# Mutational analysis of a nanobody designed against a DUF6916 protein

The target is a DUF6916 domain-containing protein from *Methylobacter*.

Target sequence: MNLSLEQASPLVGTNFTIHTQAGLIDLQLIDVAELPRRNIPEQFRTPLSLVFTGPPDILLLQDIYLVEHAELGQHQWLMGPILSINPGVNDNKLYYEIMFA

Starting nanobody, numbered sequentially along the chain: QVQLQESGGGLVQAGGSLRLSCAASGNNYRFWYMGWYRQAPGKERELVAGILIDGQSDYADSVKGRFTISRDNAKNTVYLQMNSLKPEDTAVYYCAVKAVRPDDGVRLYEYWGQGTQVTVSS

Predicted structure:
Amino acid sequence: MNLSLEQASPLVGTNFTIHTQAGLIDLQLIDVAELPRRNIPEQFRTPLSLVFTGPPDILLLQDIYLVEHAELGQHQWLMGPILSINPGVNDNKLYYEIMFA
Amino acid sequence: QVQLQESGGGLVQAGGSLRLSCAASGNNYRFWYMGWYRQAPGKERELVAGILIDGQSDYADSVKGRFTISRDNAKNTVYLQMNSLKPEDTAVYYCAVKAVRPDDGVRLYEYWGQGTQVTVSS
């Protein structure tokens, strides 16, 4: 699926279910943004970043996961953990990114 | 059992430098995340800098350009190079790690050091 900003932006705040060998893990979509092209050739899309939060005691290492959402169905997407530091925000969550490039 | 050994704190004049170290030990652990946190008297603990096993790092805005986090994966040791220190940097600095055990599925474990005092005099 070639997900667009317009398709993903309304889904901020909703849960995506990640199928893992340890069971089903829900992640919450918290941000959708297009990233700068930075001289990429025109035949490549503008990168789209989806950022998720998840439980602080579960780590999903970078891999291709079966990702499920009520509005999008099931897709196999590359997802990995990212470092997120927000001054003044004291949360106990892990962060993940799916990027469409 | 994970143990964290912090070192490198102390008293320094404003404008000076200190280098903190934290060595993590424990059999059958992979230390995915290592970070430095600080707590000044009367304030909540705040994140200073963090670094992932692959070298991704980030900083609180208040320390960007002055502090550098790094790690040595062979020694499971994280460092914080603190330059251009200000009185506002005075705090107890804590090392924290987030680790996985290869045989324990996706479970992530968190461990904290005892803290080391950094005092910056004006």

All structures and effects are computed by comparing predicted complexes, and none is measured.

## 1. I53T and D54N

Relative to the starting nanobody, the first template, I53T with D54N makes the predicted interaction far weaker. No reliable binding arrangement emerges. Neither CDR2 residue makes a lasting contact with the target beforehand, so contacts do not explain the loss.

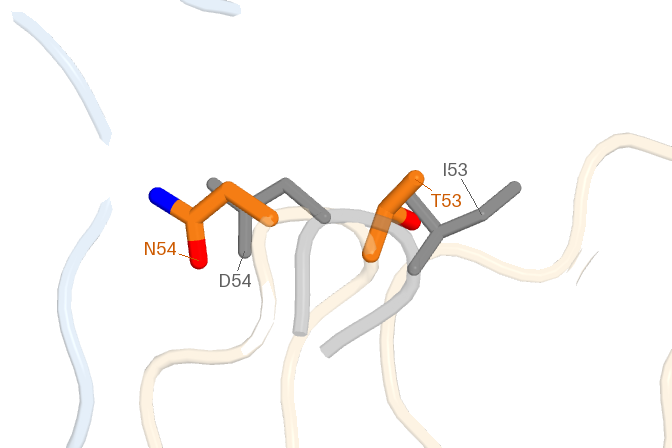
I53T and D54N, with old side chains gray and new ones orange; target residues, blue in these close-ups, are too distant to be drawn. Throughout, dashed lines are the polar contacts of just the one model drawn; the text counts only contacts that most of the models share.

## 2. D104V and R107K

D104V with R107K likely gives a much poorer binder than the template. In CDR3, Asp104 has no persistent contact and Arg107 only grazes target Asp57. The variant cannot be placed reliably, and these sparse contacts implicate neither mutation in particular.

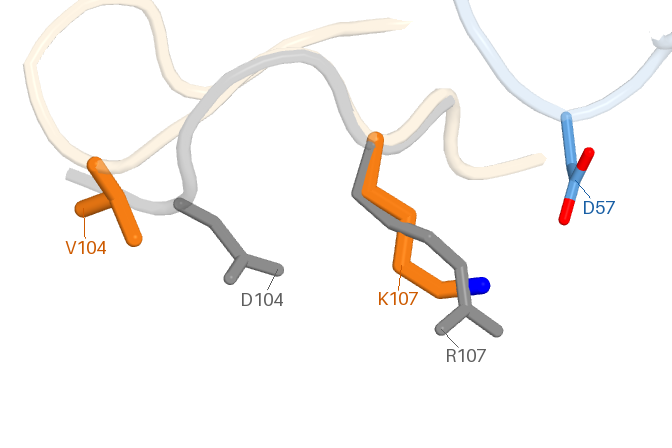
D104V and R107K, with target Asp57.

## 3. V106W and R107Y

The V106W/R107Y variant probably binds far worse. Val106 rests against target Ala22 and Ile58 and forms a main-chain hydrogen bond with Leu59, while Arg107 is peripheral. Two aromatic side chains may crowd this stretch of CDR3, although the variant's placement is too uncertain to tell.

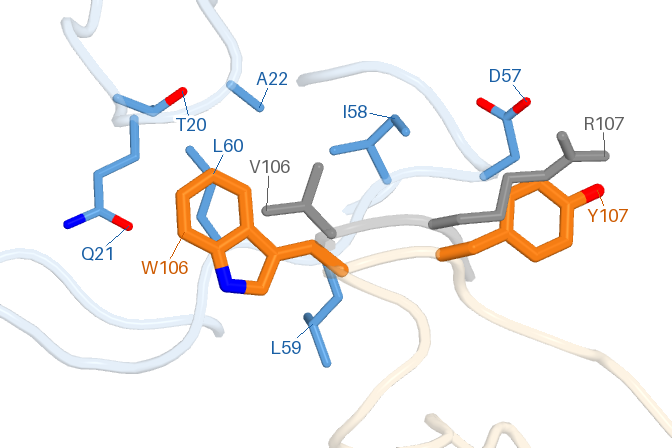
V106W and R107Y, with target Ala22 and Asp57 to Leu60.

## 4. Q56R and D58E

Q56R with D58E in CDR2 favors predicted binding. Gln56 only skims target Pro81, Ile82 and Leu83, whereas the longer Arg56 donates a hydrogen bond to the Pro81 backbone. Glu58 lies against target Leu83, as Asp58 does. The added bond is a plausible cause, but neither mutation is isolated. This design becomes the template.

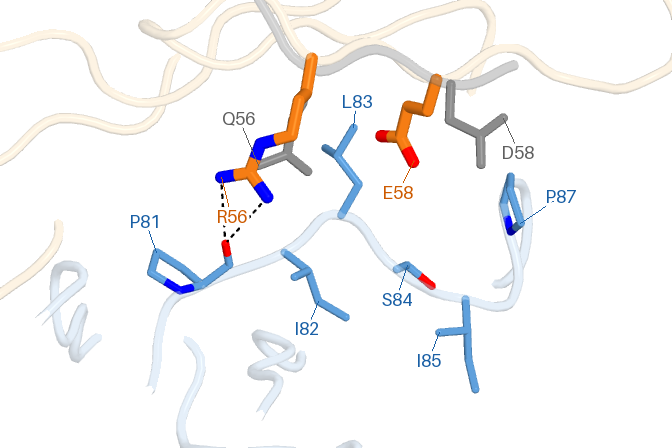
Q56R and D58E, with target Pro81 to Ile85 and Pro87.

## 5. S57H and L108K

The combination of S57H and L108K greatly hurts predicted binding. Binder Ser57 is marginal to target Leu83, but Leu108 nestles against target Asp57, Ile58, Leu59 and Leu94 and pairs its backbone with that of Asp57. No dependable complex results, perhaps because lysine brings a charge into a largely nonpolar site.

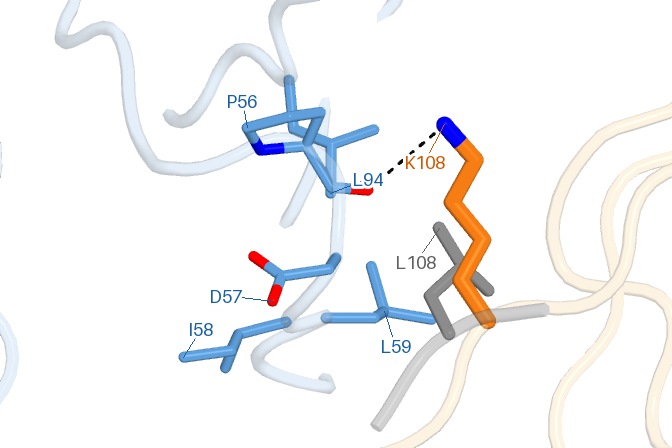
L108K, with target Pro56 to Leu59 and Leu94.

## 6. R107L and L108A

When R107L and L108A are modeled together, the complex is strongly destabilized. Its geometry becomes uncertain. Alanine is too short to cover target Ile58, Leu59 and Leu94 as Leu108 does, though removing the positive charge of Arg107 near target Asp57 could also contribute.

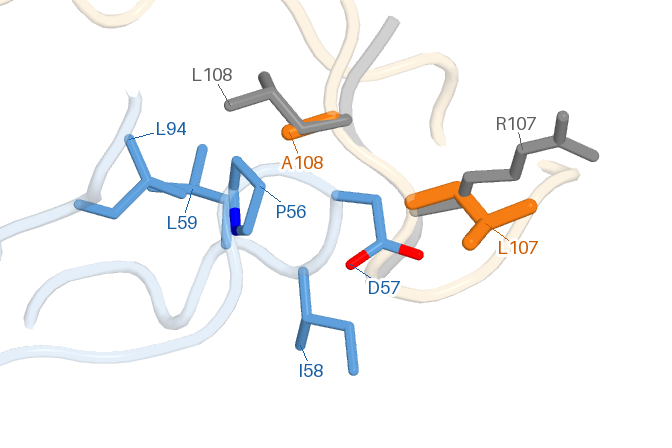
R107L and L108A, with target Pro56 to Leu59 and Leu94.

## 7. S57T and E110D

Compared with the template, S57T with E110D makes the predicted interaction much weaker. Both mutations are conservative, binder Ser57 only brushes target Leu83, and Glu110 has no stable contact. The contacts do not explain why the variant finds no convincing orientation.

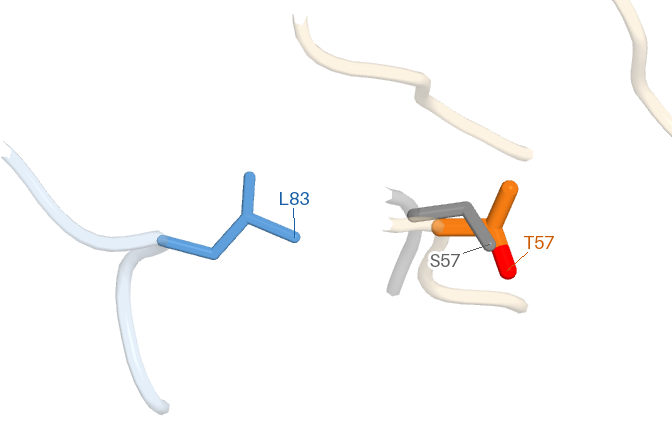
S57T, with target Leu83.

## 8. K98R

K98R likely yields a far poorer binder than the template. Lys98, at the base of CDR3, makes only glancing contact with target Leu94, yet the arginine variant cannot be reliably positioned. Since the charge is conserved, the bulkier guanidinium group may disturb the loop.

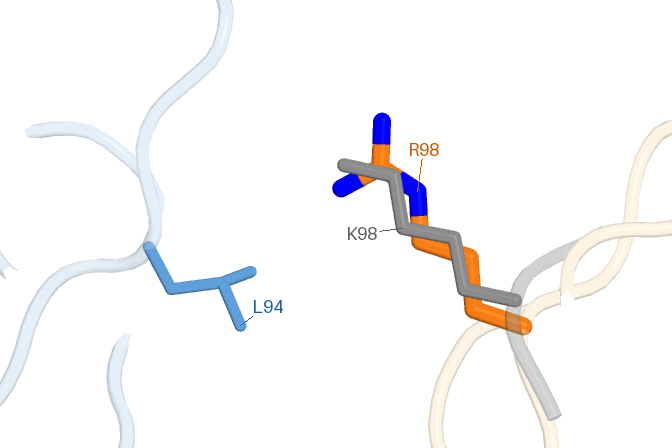
K98R, with target Leu94.

## 9. Y33D and L108E

The Y33D/L108E variant binds much worse, according to the prediction. Tyr33 in CDR1 leans on target Leu83, and Leu108 on the patch around Leu59. Carboxylates are costly to bury against such surfaces, and Glu108 would also approach target Asp57. Either mutation could explain the absence of a credible complex.

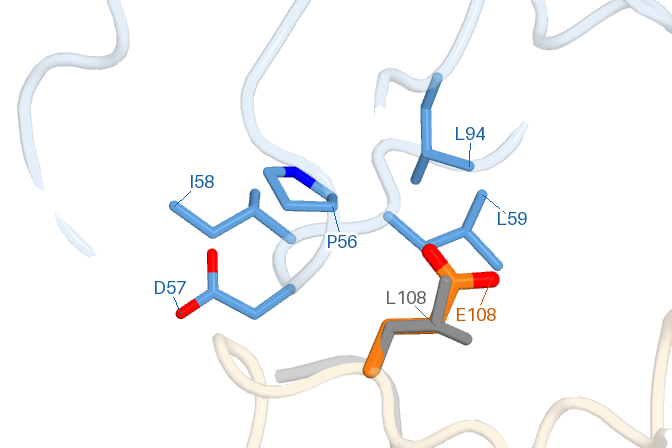
L108E, with the variant laid onto the template's pose, beside target Pro56 to Leu59 and Leu94.

## 10. L52W

L52W in CDR2 strongly disfavors predicted binding. Leu52 sits against target Leu83, whereas the tryptophan variant has no well-defined placement. Both side chains are hydrophobic, which suggests that the indole ring is too large for the space.

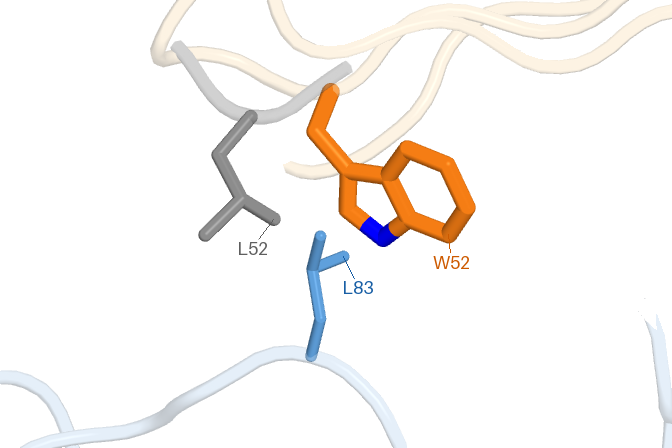
L52W, with target Leu83.

## 11. L52N and R107H

Evaluated together, L52N and R107H severely hurt predicted binding. The complex is again poorly defined. Asparagine is close to leucine in size, but its polar amide should suit target Leu83 less well. Histidine also gives up most of the positive charge near target Asp57, so the cause remains ambiguous.

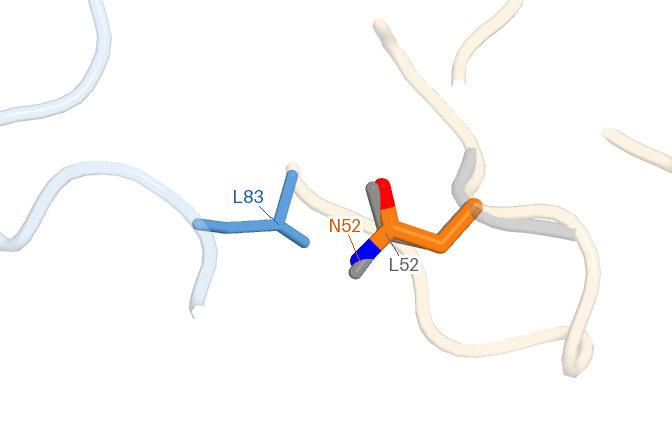
L52N, with the variant laid onto the template's pose, beside target Leu83.

## 12. R107K

When R107K is modeled alone, the complex is stabilized. Lys107 grazes target Asp57 just as Arg107 does, so contacts do not explain the gain. The result points to D104V as the liability in design 2, although that design used an earlier template. R107K is carried forward.

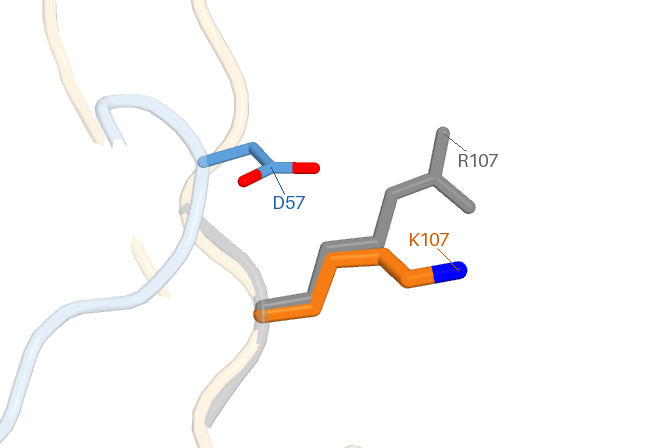
R107K, with target Asp57.

## 13. L52I and D54N

Relative to the template, L52I with D54N makes the predicted interaction stronger. Ile52 keeps the nonpolar contact with target Leu83, and Asn54, like Asp54, makes no lasting contact. Elsewhere, CDR1 Arg30 and Trp32 gain contact with target Leu61, and Trp32 trades target Leu94 for Ile82. Arg56 loses its hydrogen bond to target Pro81.

The benefit may come from a small shift across the hydrophobic surface, but it cannot be assigned to either mutation. Tolerance of D54N here also casts suspicion on I53T in design 1. This design becomes the template.

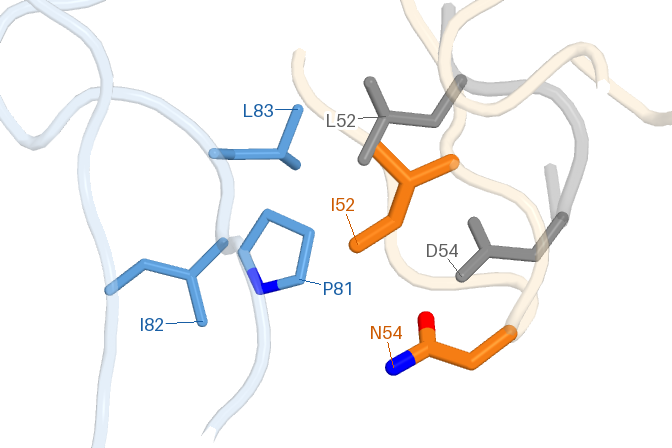
L52I and D54N, with target Pro81, Ile82 and Leu83.

## 14. F31I

F31I likely leaves the binder on par with the template. Neither phenylalanine nor isoleucine engages the target consistently from this CDR1 position, in keeping with the neutral result. The mutation is not retained.

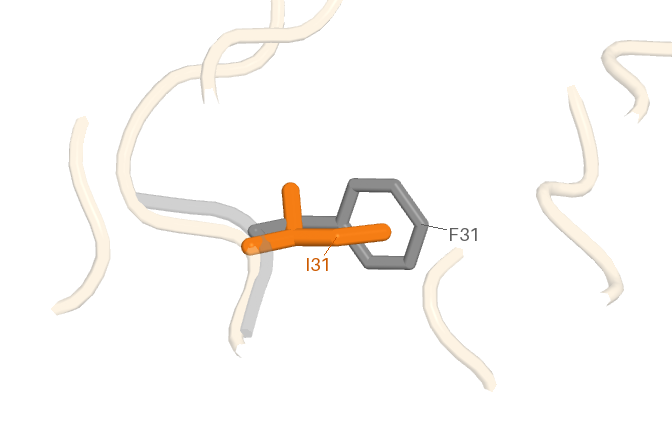
F31I, with no target residue close enough to be drawn.

## 15. L108T

The L108T variant probably binds far worse. It has no trustworthy placement, and here the mutation at position 108 stands alone. Threonine is shorter and more polar than leucine and presumably cannot cover target Ile58, Leu59 and Leu94. A need for a sizable nonpolar side chain also fits the lysine, alanine and glutamate designs.

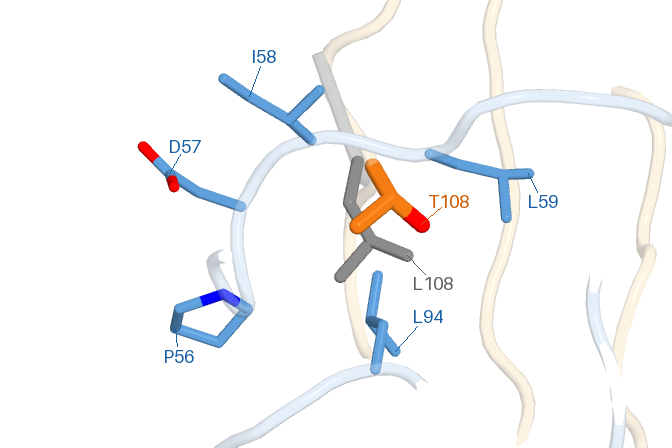
L108T, with target Pro56 to Leu59 and Leu94.

## 16. W32K and P102I

W32K in CDR1 with P102I in CDR3 strongly disfavors predicted binding. Trp32 spans target Leu59, Leu61, Pro81 and Ile82, while Pro102 only skims Gln21. Replacing the broad ring with a charged chain is the likelier reason that no reliable complex emerges, but losing proline could also reshape CDR3.

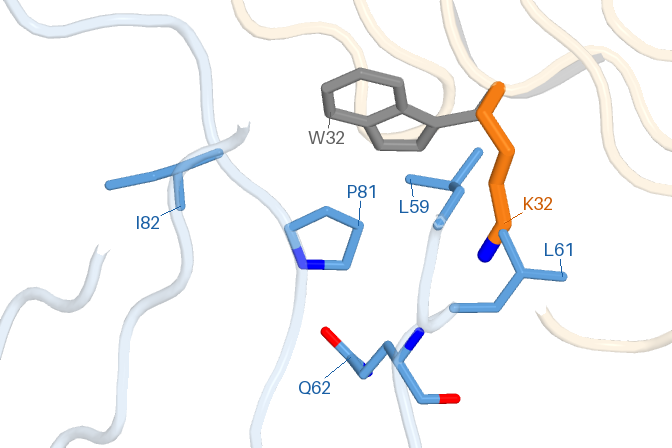
W32K, with the variant laid onto the template's pose, beside target Leu59, Leu61, Gln62, Pro81 and Ile82.

## 17. R56Q and E58D

Reverting CDR2 with R56Q and E58D hurts predicted binding. Gln56 settles against target Leu83, which Arg56 only brushes, while Asp58 contacts target Pro87 in place of Leu83. Binder Arg30 loses target Leu61, and framework Leu47 loses target Gly88. The Arg56/Glu58 pair is thus preferred even without the hydrogen bond to Pro81, which cannot be its whole advantage.

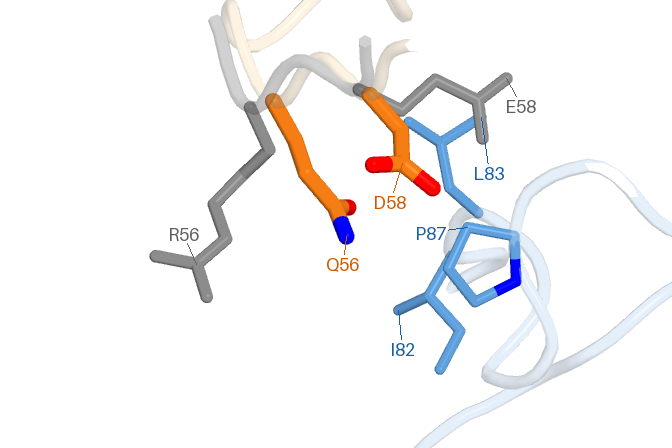
R56Q and E58D, with target Ile82, Leu83 and Pro87.

## 18. E58N and V106G

When E58N and V106G are modeled, the complex is destabilized. Asn58 keeps target Leu83 and adds Pro87. Gly106 preserves the main-chain bond with target Leu59 but gives up valine's contacts with Ala22, Ile58 and Leu60. Binder Trp32 also loses target Leu61, and Leu108 loses Ile58. Reduced nonpolar burial plausibly explains the decline, although E58N may contribute.

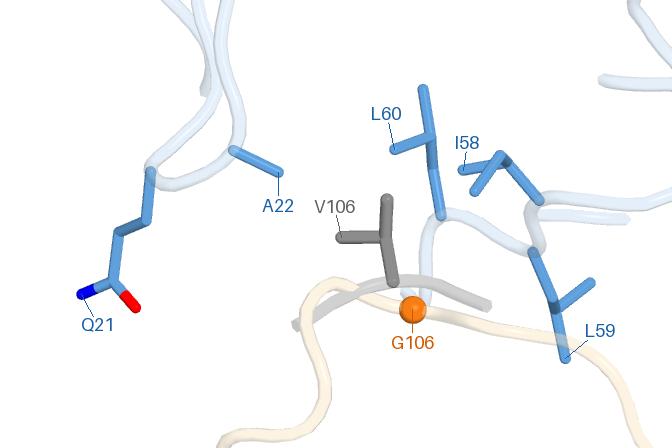
V106G, with target Gln21, Ala22 and Ile58 to Leu60.

## The resulting design and the target's preferences

Design 13 is the best overall, carrying L52I, D54N, Q56R, D58E and R107K. Its interface is modeled with confidence, and it is predicted to bind far better than the starting nanobody.

Final sequence: QVQLQESGGGLVQAGGSLRLSCAASGNNYRFWYMGWYRQAPGKERELVAGIIINGRSEYADSVKGRFTISRDNAKNTVYLQMNSLKPEDTAVYYCAVKAVRPDDGVKLYEYWGQGTQVTVSS

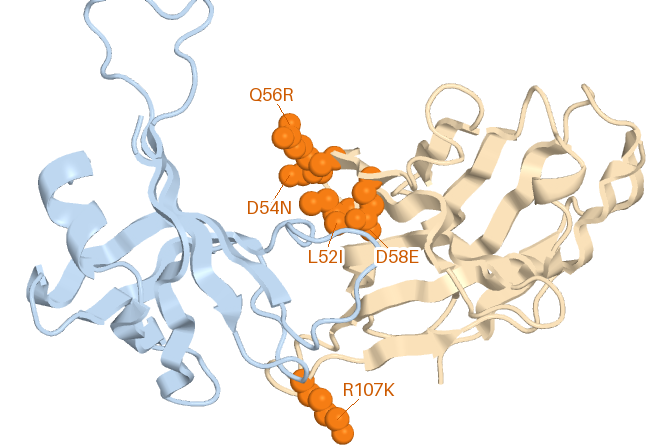
The final complex, with the target pale blue, the binder pale orange and side chains that differ from the start as orange spheres.

The predictions favor nonpolar coverage of two target segments, Asp57 to Leu61 and Pro81 to Gly88. Along the first, CDR3 Val106 and Leu108 combine aliphatic contacts with main-chain hydrogen bonds to target Leu59 and Asp57. Binder Val100 covers target Leu59 and Leu61, Arg30 adds to the Leu61 contact, and the Gly105 backbone bonds to nearby target Gln21. The broad aromatic ring of binder Trp32 bridges the two segments.

Along the second, binder Tyr33, Ile52 and Glu58 surround target Leu83, and framework Leu47 meets target Pro87 and Gly88. A medium-sized aliphatic residue appears to suit position 52. At the binder's periphery, the predictions favor Arg56 and Glu58 as a pair, lysine over arginine at 98 and 107, and either phenylalanine or isoleucine at 31.

The clearest mutations to avoid are L108T, L52W and K98R, each strongly disfavored alone. Paired mutations argue more tentatively against charge at binder positions 32, 33 and 108, a polar residue at 52, and a much larger or smaller one at 106. Even residues with little or no target contact warrant caution, since several designs that alter only these lose much of their predicted binding.